# Editing a nanobody against Agaricus bisporus lectin

The target is Agaricus bisporus lectin.

Target sequence: MTYTISIRVYQTTPKGFFRPVERTNWKYANGGTWDEVRGEYVLTMGGSGTSGSLRFVSSDTDESFVATFGVHNYKRWCDIVTNLTNEQTALVINQEYYGVPIRDQARENQLTSYNVANAKGRRFAIEYTVTEGDNLKANLIIG

Starting nanobody, numbered sequentially rather than by an antibody scheme: QVQLQESGGGLVQPGGSLRLSCAASGTDANLDFMGWYRQAPGKERELVASIILGENIYYAESVEGRFTISRDNVKNTLYLQMNSLKPEDTAMYYCRDILTNSWGQGTQVTVSS

Modelled complex:
Amino acid sequence: MTYTISIRVYQTTPKGFFRPVERTNWKYANGGTWDEVRGEYVLTMGGSGTSGSLRFVSSDTDESFVATFGVHNYKRWCDIVTNLTNEQTALVINQEYYGVPIRDQARENQLTSYNVANAKGRRFAIEYTVTEGDNLKANLIIG
Amino acid sequence: QVQLQESGGGLVQPGGSLRLSCAASGTDANLDFMGWYRQAPGKERELVASIILGENIYYAESVEGRFTISRDNVKNTLYLQMNSLKPEDTAMYYCRDILTNSWGQGTQVTVSS
Repeated sequence: MTYTISIRVYQTTPKGFFRPVERTNWKYANGGTWDEVRGEYVLTMGGSGTSGSLRFVSSDTDESFVATFGVHNYKRWCDIVTNLTNEQTALVINQEYYGVPIRDQARENQLTSYNVANAKGRRFAIEYTVTEGDNLKANLIIG
Repeated sequence: QVQLQESGGGLVQPGGSLRLSCAASGTDANLDFMGWYRQAPGKERELVASIILGENIYYAESVEGRFTISRDNVKNTLYLQMNSLKPEDTAMYYCRDILTNSWGQGTQVTVSS
């Protein structure tokens, strides 16, 4: 069973512009690939038990985050990690969802929505608009 | 902090209509990332409709064609026009600022057959 997650990114202006700098997927189980189609990021997965991550950076404000989207036990999940160190790439963070307790818990929570603020008070949100089936849809909102 | 207040719920017959309102207030309150959600007894809260930056509108399959989300930026108010109501639309309806994760207290809609 192939799953897709189509993600539309919205960001408000001004005071910083986030651009994508990295995309990765879990390299085991049912894998994944990223594509860009009609202004959306599309993660295609060979089945449940995998995920993909996107890292965004705003250089003029020195801000970055990783957004992760996946399917666990046939349900979507998501997470956002802010305040990244230089060592916290999307590759590193994605792998932590499969071995680091706090990250494992985020995957296990199977959230349809997630909100967080970074240390500068900027808010980020993920909201799935299609939460069931094999063609999922989500918005990534950068405040 | 954004504060949200819903109104317009009530008891209505099947096939009837209601218009829900969500007034947003507080410093820098706006309607850029808004949604209507509902929770029926014994069920999880679900997204009913959302409007993103005034142009990107989503409706749940169960309400598409019957419900219309809109906003009035002058009054800083979000609306949900609900037509052709069915007993399965009975729920507590909430508005939400998606970015700040702010919720109203909800307004009850009851469609009795």

However believable they look, all structures and binding effects here are computed, not measured.

## Candidate 1: Ile57Thr

Relative to the starting design, Ile57Thr leaves the predicted interaction about as strong. Neither isoleucine nor the more polar threonine makes a lasting target contact from this CDR2 position. The starting design remains the current lead.

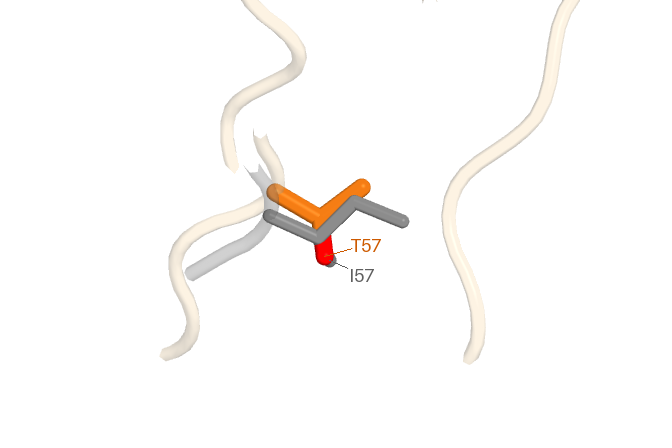
Ile57Thr, with no target residue near enough to draw; close-ups show old side chains in gray, new ones in orange and target residues in blue. Here and below, any dashes link polar atoms that lie close in one sampled model; the text goes by what most predictions agree on, which may be fewer bonds.

## Candidate 2: Phe33Trp

After Phe33Trp, the binder is predicted to hold the target far more loosely. In CDR1, Phe33 rests against target Thr12 and Ile141, and tryptophan also reaches target Tyr10. However, binder Ile98 loses contact with target Glu127, and binder Leu99 with target Phe124. The larger ring may gain its contact by displacing CDR3.

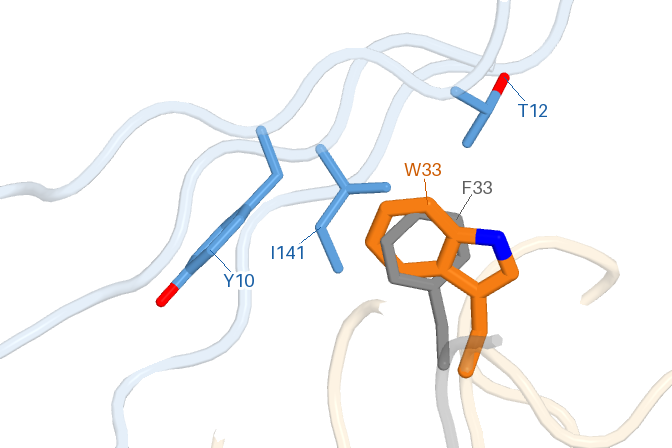
Phe33Trp with target Tyr10, Thr12 and Ile141.

## Candidate 3: Ile52Leu/Leu53Phe/Ile98Thr

Ile52Leu/Leu53Phe/Ile98Thr brings a large drop in predicted affinity. In the current lead, Ile52 and Leu53 of CDR2 lie against target Tyr10, while Ile98 of CDR3 meets target Glu127 and Ile141. The variant cannot be placed reliably on the lectin, and any of the edits could be responsible.

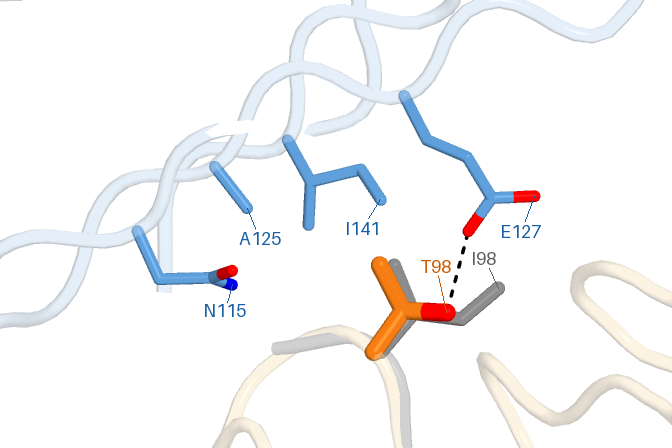
Ile98Thr with target Asn115, Ala125, Glu127 and Ile141.

## Candidate 4: Phe33Leu

Following Phe33Leu, the binder is expected to bind much less tightly. Leucine stays hydrophobic but lacks the flat ring that meets target Thr12 and Ile141, and no dependable binding geometry emerges. With tryptophan also faring badly, hydrophobicity alone seems insufficient here.

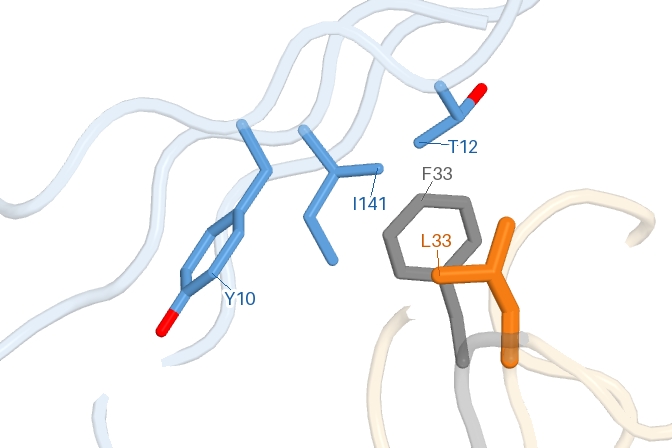
Phe33Leu with target Tyr10, Thr12 and Ile141.

## Candidate 5: Ile98Ser

Predicted binding by the Ile98Ser variant falls far behind that of the current lead, and its position on the target is uncertain. Small, polar serine probably cannot replace isoleucine's packing against target Glu127 and Ile141.

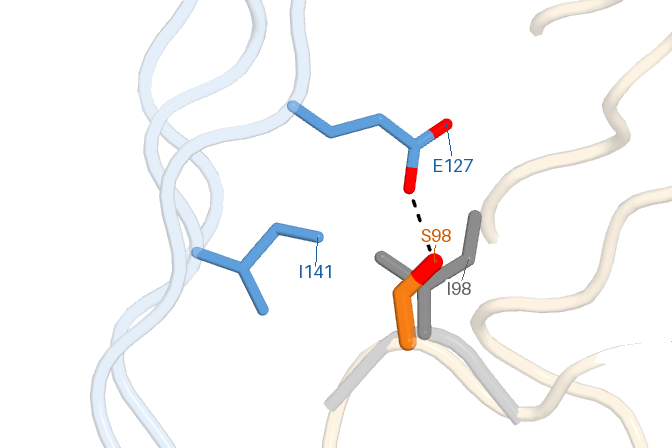
Ile98Ser with target Glu127 and Ile141.

## Candidate 6: Leu99Val

Relative to the current lead, Leu99Val makes the predicted interaction much weaker. Leu99 in CDR3 nestles against target Arg123, Phe124 and Gly143, and its backbone hydrogen-bonds to Arg123. Valine is shorter and branches nearer the backbone, so it may fill this site poorly, though the modelled complex is too uncertain to tell.

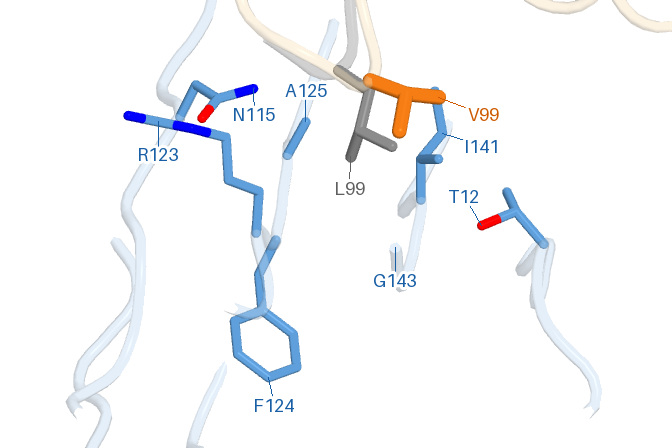
Leu99Val with target Thr12, Asn115, Arg123, Phe124, Ala125, Ile141 and Gly143.

## Candidate 7: Leu99Pro

After Leu99Pro, the predicted grip is far looser, with no trustworthy placement. Proline lacks leucine's reach, constrains the loop and has no backbone NH, which could disturb both the packing and the hydrogen bonding around target Arg123.

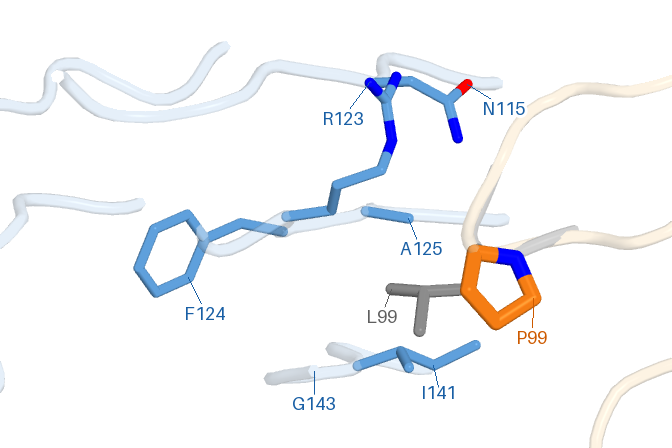
Leu99Pro, overlaid on the earlier design's pose, with target Asn115, Arg123, Phe124, Ala125, Ile141 and Gly143.

## Candidate 8: Tyr58Asp

Tyr58Asp raises predicted affinity. Tyr58 in CDR2 lies against target Thr129 and hydrogen-bonds to its backbone, whereas aspartate keeps only the packing. A small polar group may suit this spot better than a bulky ring, but the contacts do not explain the gain. This candidate becomes the current lead.

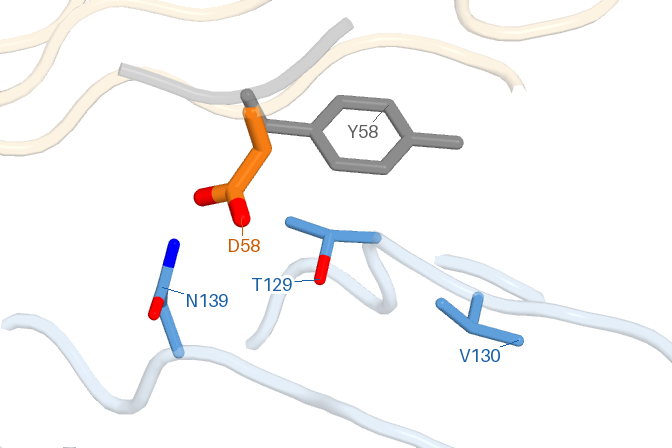
Tyr58Asp with target Thr129, Val130 and Asn139.

## Candidate 9: Ile57Thr

Following Ile57Thr, now alongside Asp58, the binder is expected to bind about as tightly as the current lead. Position 57 still makes no stable target contact. Binder Asp58 gains a hydrogen bond to target Asn139 while binder Asn56 loses one to target Tyr10, changes that may offset each other. The edit is not kept.

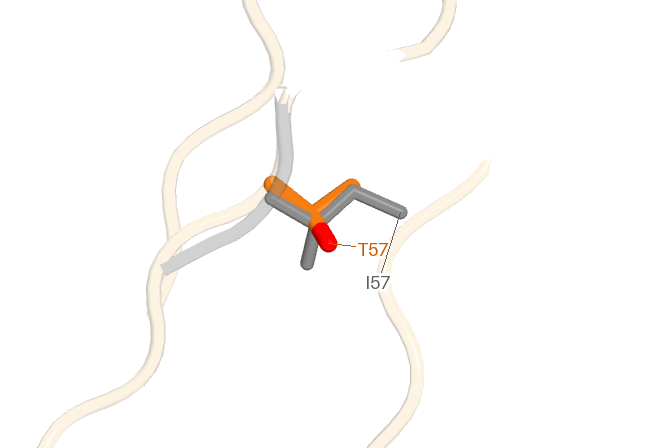
Ile57Thr, with no target residue within drawing range.

## Candidate 10: Asn30Ser

Predicted binding by the Asn30Ser variant resembles that of the current lead, which stays in place. Both side chains are polar, and neither engages the target consistently from this CDR1 position.

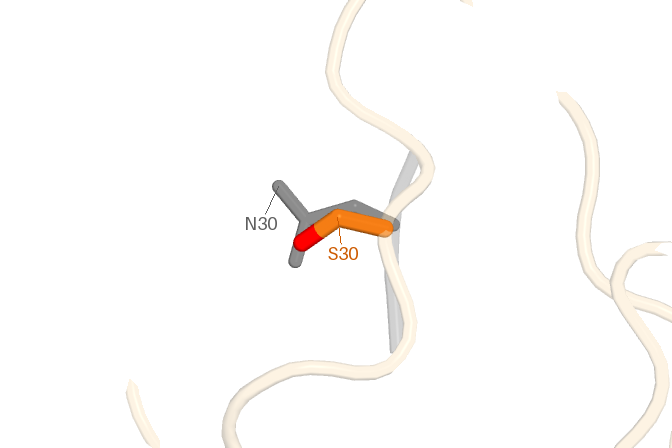
Asn30Ser, with no target residue close enough to show.

## Candidate 11: Leu53Val

Relative to the current lead, Leu53Val weakens the predicted interaction. Leu53 now touches target Tyr10 and Thr12, while valine maintains no target contact. Being a carbon shorter, it probably cannot reach them.

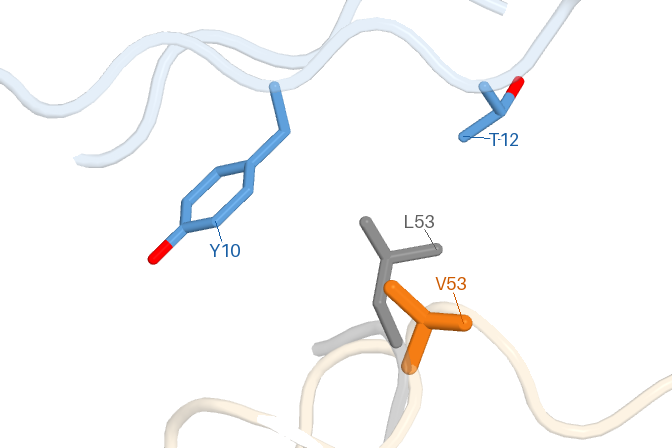
Leu53Val with target Tyr10 and Thr12.

## Candidate 12: Phe33Thr/Glu55Asp/Thr100Leu

After Phe33Thr/Glu55Asp/Thr100Leu, the binder is predicted to hold on more tightly, and this becomes the current lead. Thr33 keeps phenylalanine's contact with target Ile141 but gives up Thr12. Position 55 in CDR2 has no persistent target contact either way, and position 100 in CDR3 only grazes target Asn115 and Arg123, before and after.

Elsewhere, binder Asp58 gains a hydrogen bond to target Asn139, binder Leu99 gains packing against target Ile141, and binder Arg96 loses its hydrogen bond to target Ser113. The interface may be settling differently, but no single edit can take the credit. Given the earlier Phe33Leu result, shrinking position 33 is no general rule.

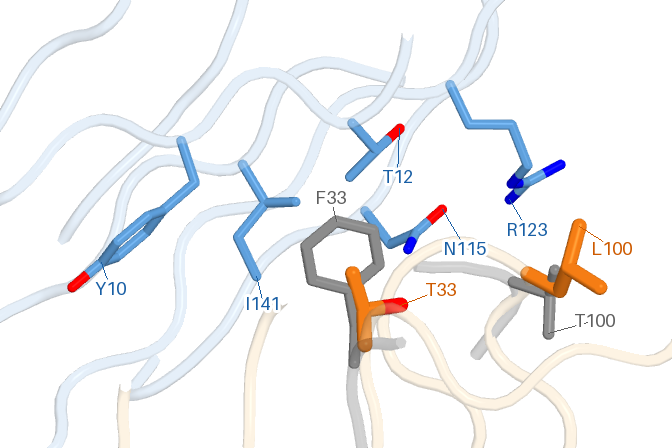
Phe33Thr and Thr100Leu with target Tyr10, Thr12, Asn115, Arg123 and Ile141.

## Candidate 13: Ile57Thr

On this background, Ile57Thr increases predicted affinity and joins the current lead. The contacts offer no explanation: position 57 still has no steady partner on the target, and binder Asn56 loses its hydrogen bond to target Tyr10. Since the same edit was neutral earlier, its effect may be indirect and depend on the surrounding sequence.

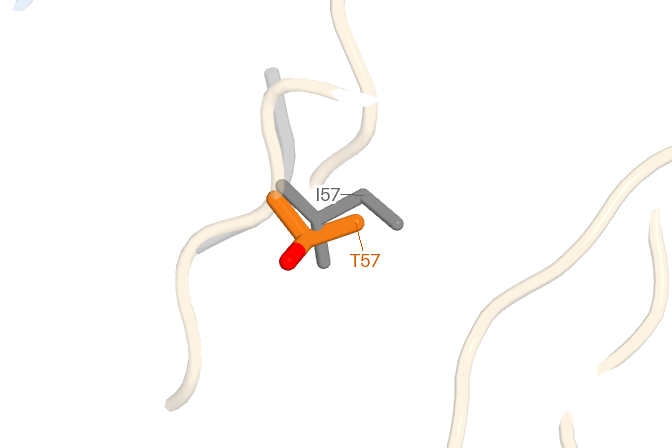
Ile57Thr, with no target residue near enough to appear.

## Candidate 14: Asp32Phe/Leu53Ile/Ile98Phe

Following Asp32Phe/Leu53Ile/Ile98Phe, the binder is expected to bind far less tightly. In the current lead, Asp32 of CDR1 only brushes target Thr12, and Leu53 meets target Tyr10 and Thr12. Ile98 sits against target Ile141, with a backbone hydrogen bond to target Asn115. The new rings might crowd the interface, but the variant has no reliable placement and the edits' effects cannot be separated.

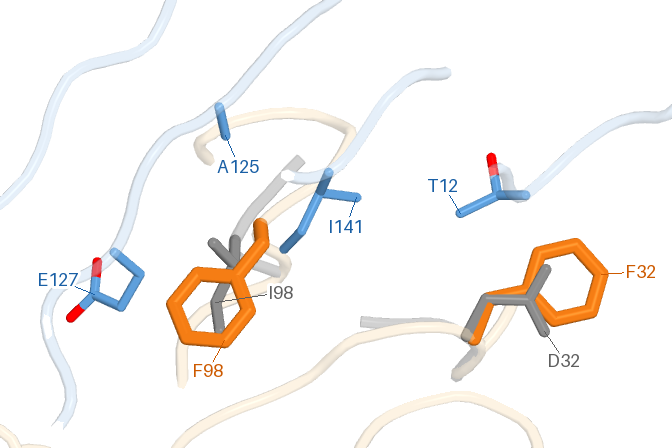
Ile98Phe and Asp32Phe, overlaid on the earlier design's pose, with target Thr12, Ala125, Glu127 and Ile141.

## Candidate 15: Leu99Phe

Predicted binding by the Leu99Phe variant trails the current lead by a wide margin. Phenylalanine keeps leucine's packing against target Arg123, Phe124, Ile141 and Gly143, and adds Thr12, Ala125 and Ile142. Binder Arg96 also regains its bond to target Ser113, and binder Leu100 settles against target Arg123.

Yet binder residues 98 and 99 both lose their backbone hydrogen bonds to target Asn115, and Ile98 leaves target Ile141. The ring probably pushes CDR3 out of position, so touching more of the target need not mean fitting it better.

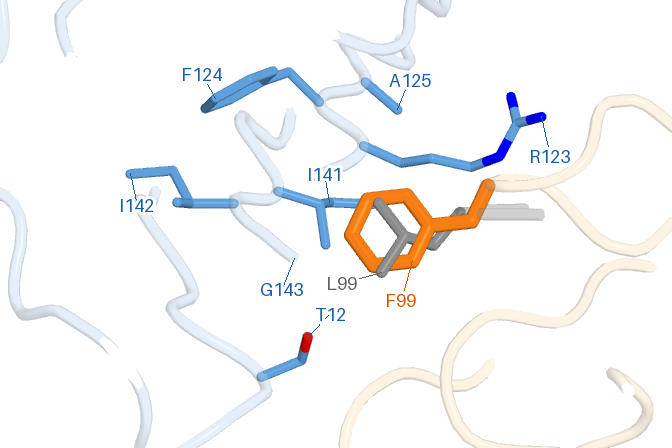
Leu99Phe with target Thr12, Arg123, Phe124, Ala125, Ile141, Ile142 and Gly143.

## Candidate 16: Ile52Trp/Leu100Asp/Asn101His

Relative to the current lead, Ile52Trp/Leu100Asp/Asn101His makes the predicted interaction far weaker and leaves the binding geometry unresolved. Ile52 fits against target Tyr10, Asn139 and Ile141, where tryptophan may be too large. However, Leu100, which skims target Asn115 and Arg123, and Asn101 of CDR3, which rests on Asn115, change too, so the cause is open.

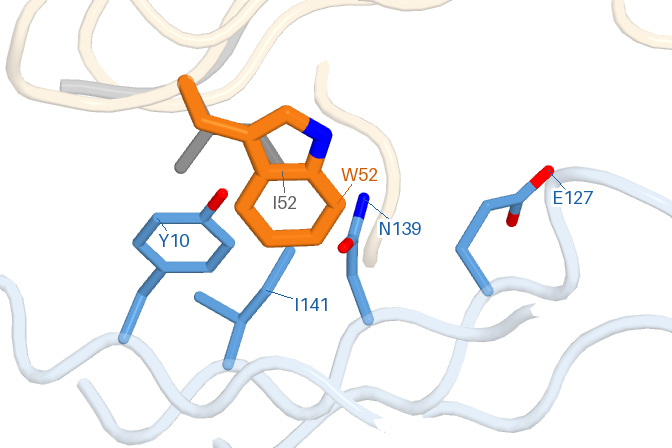
Ile52Trp, overlaid on the earlier design's pose, with target Tyr10, Glu127, Asn139 and Ile141.

## Candidate 17: Leu53Asn/Asp58Lys/Asn101Val

After Leu53Asn/Asp58Lys/Asn101Val, the modelled hold is much looser, and no convincing complex emerges. The edits put a polar group against target Tyr10 and Thr12, reverse the charge beside target Thr129 and Asn139, and remove an amide next to target Asn115. Each is a possible cause.

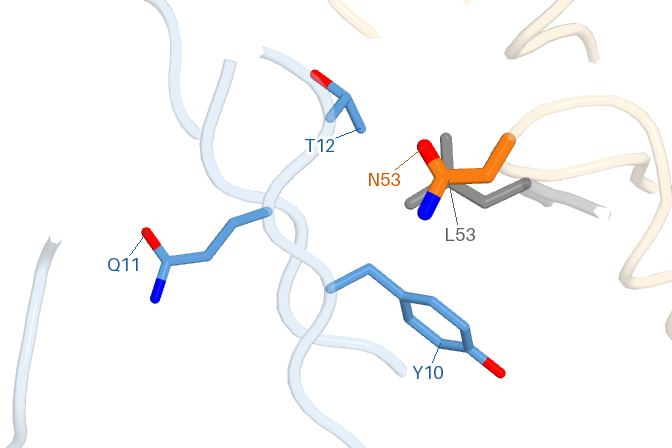
Leu53Asn with target Tyr10, Gln11 and Thr12.

## Candidate 18: Asp58Tyr

Asp58Tyr lowers predicted affinity. Like aspartate, tyrosine touches target Thr129 and hydrogen-bonds to target Asn139. It adds packing against Asn139 and a hydrogen bond to target Tyr10, but binder Ile98 loses contact with target Ile141. The ring may shift the binder at CDR3's expense. Aspartate, now favored on two backgrounds, stays.

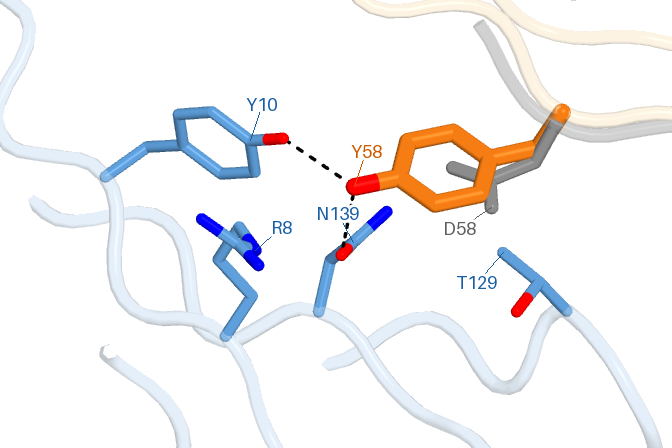
Asp58Tyr with target Arg8, Tyr10, Thr129 and Asn139.

## The resulting design

The best design overall is candidate 13, carrying Phe33Thr/Glu55Asp/Ile57Thr/Tyr58Asp/Thr100Leu. It is predicted to bind far better than the starting nanobody, with a confidently modelled interface.

Final sequence: QVQLQESGGGLVQPGGSLRLSCAASGTDANLDTMGWYRQAPGKERELVASIILGDNTDYAESVEGRFTISRDNVKNTLYLQMNSLKPEDTAMYYCRDILLNSWGQGTQVTVSS

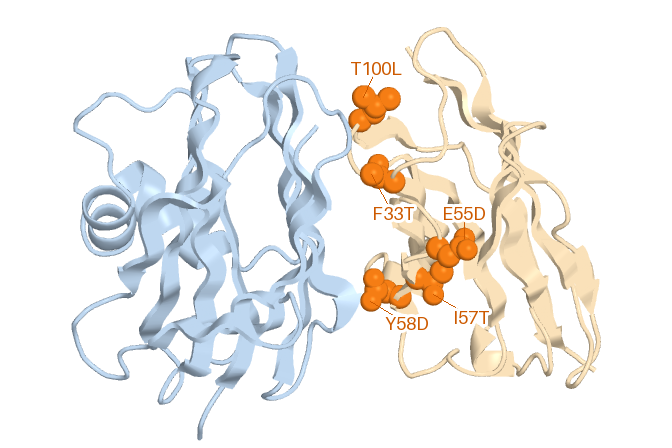
The whole final complex, with the target pale blue, the binder pale orange and side chains that differ from the start as orange spheres.

## What the predictions favor

The predictions favor a closely fitted CDR3 on a target surface made mostly of strands. Binder Ile98 and Leu99 supply medium-sized hydrophobic side chains against target Ile141, with Leu99 also meeting Arg123, Phe124 and Gly143. Their backbones hydrogen-bond to target Asn115 and, for Leu99, Arg123. Binder Asn101 also rests on Asn115.

In CDR2, they favor aliphatic Ile52 and Leu53 against target Tyr10, and a short, acidic Asp58 beside target Thr129 and Asn139. Thr33 against target Ile141 is supported only together with Asp55 and Leu100, and Thr57 helps only on that background.

Binder Arg96 forms a salt bridge with target Glu127, framework Tyr37 hydrogen-bonds to the same residue, and framework Leu47 covers target Thr129. These contacts persist, though no edit tests them.

The predictions argue against serine at binder position 98, valine, proline or phenylalanine at 99, valine at 53, and leucine or tryptophan at 33. Above all, they disfavor larger rings that add local contacts while CDR3 loses its own.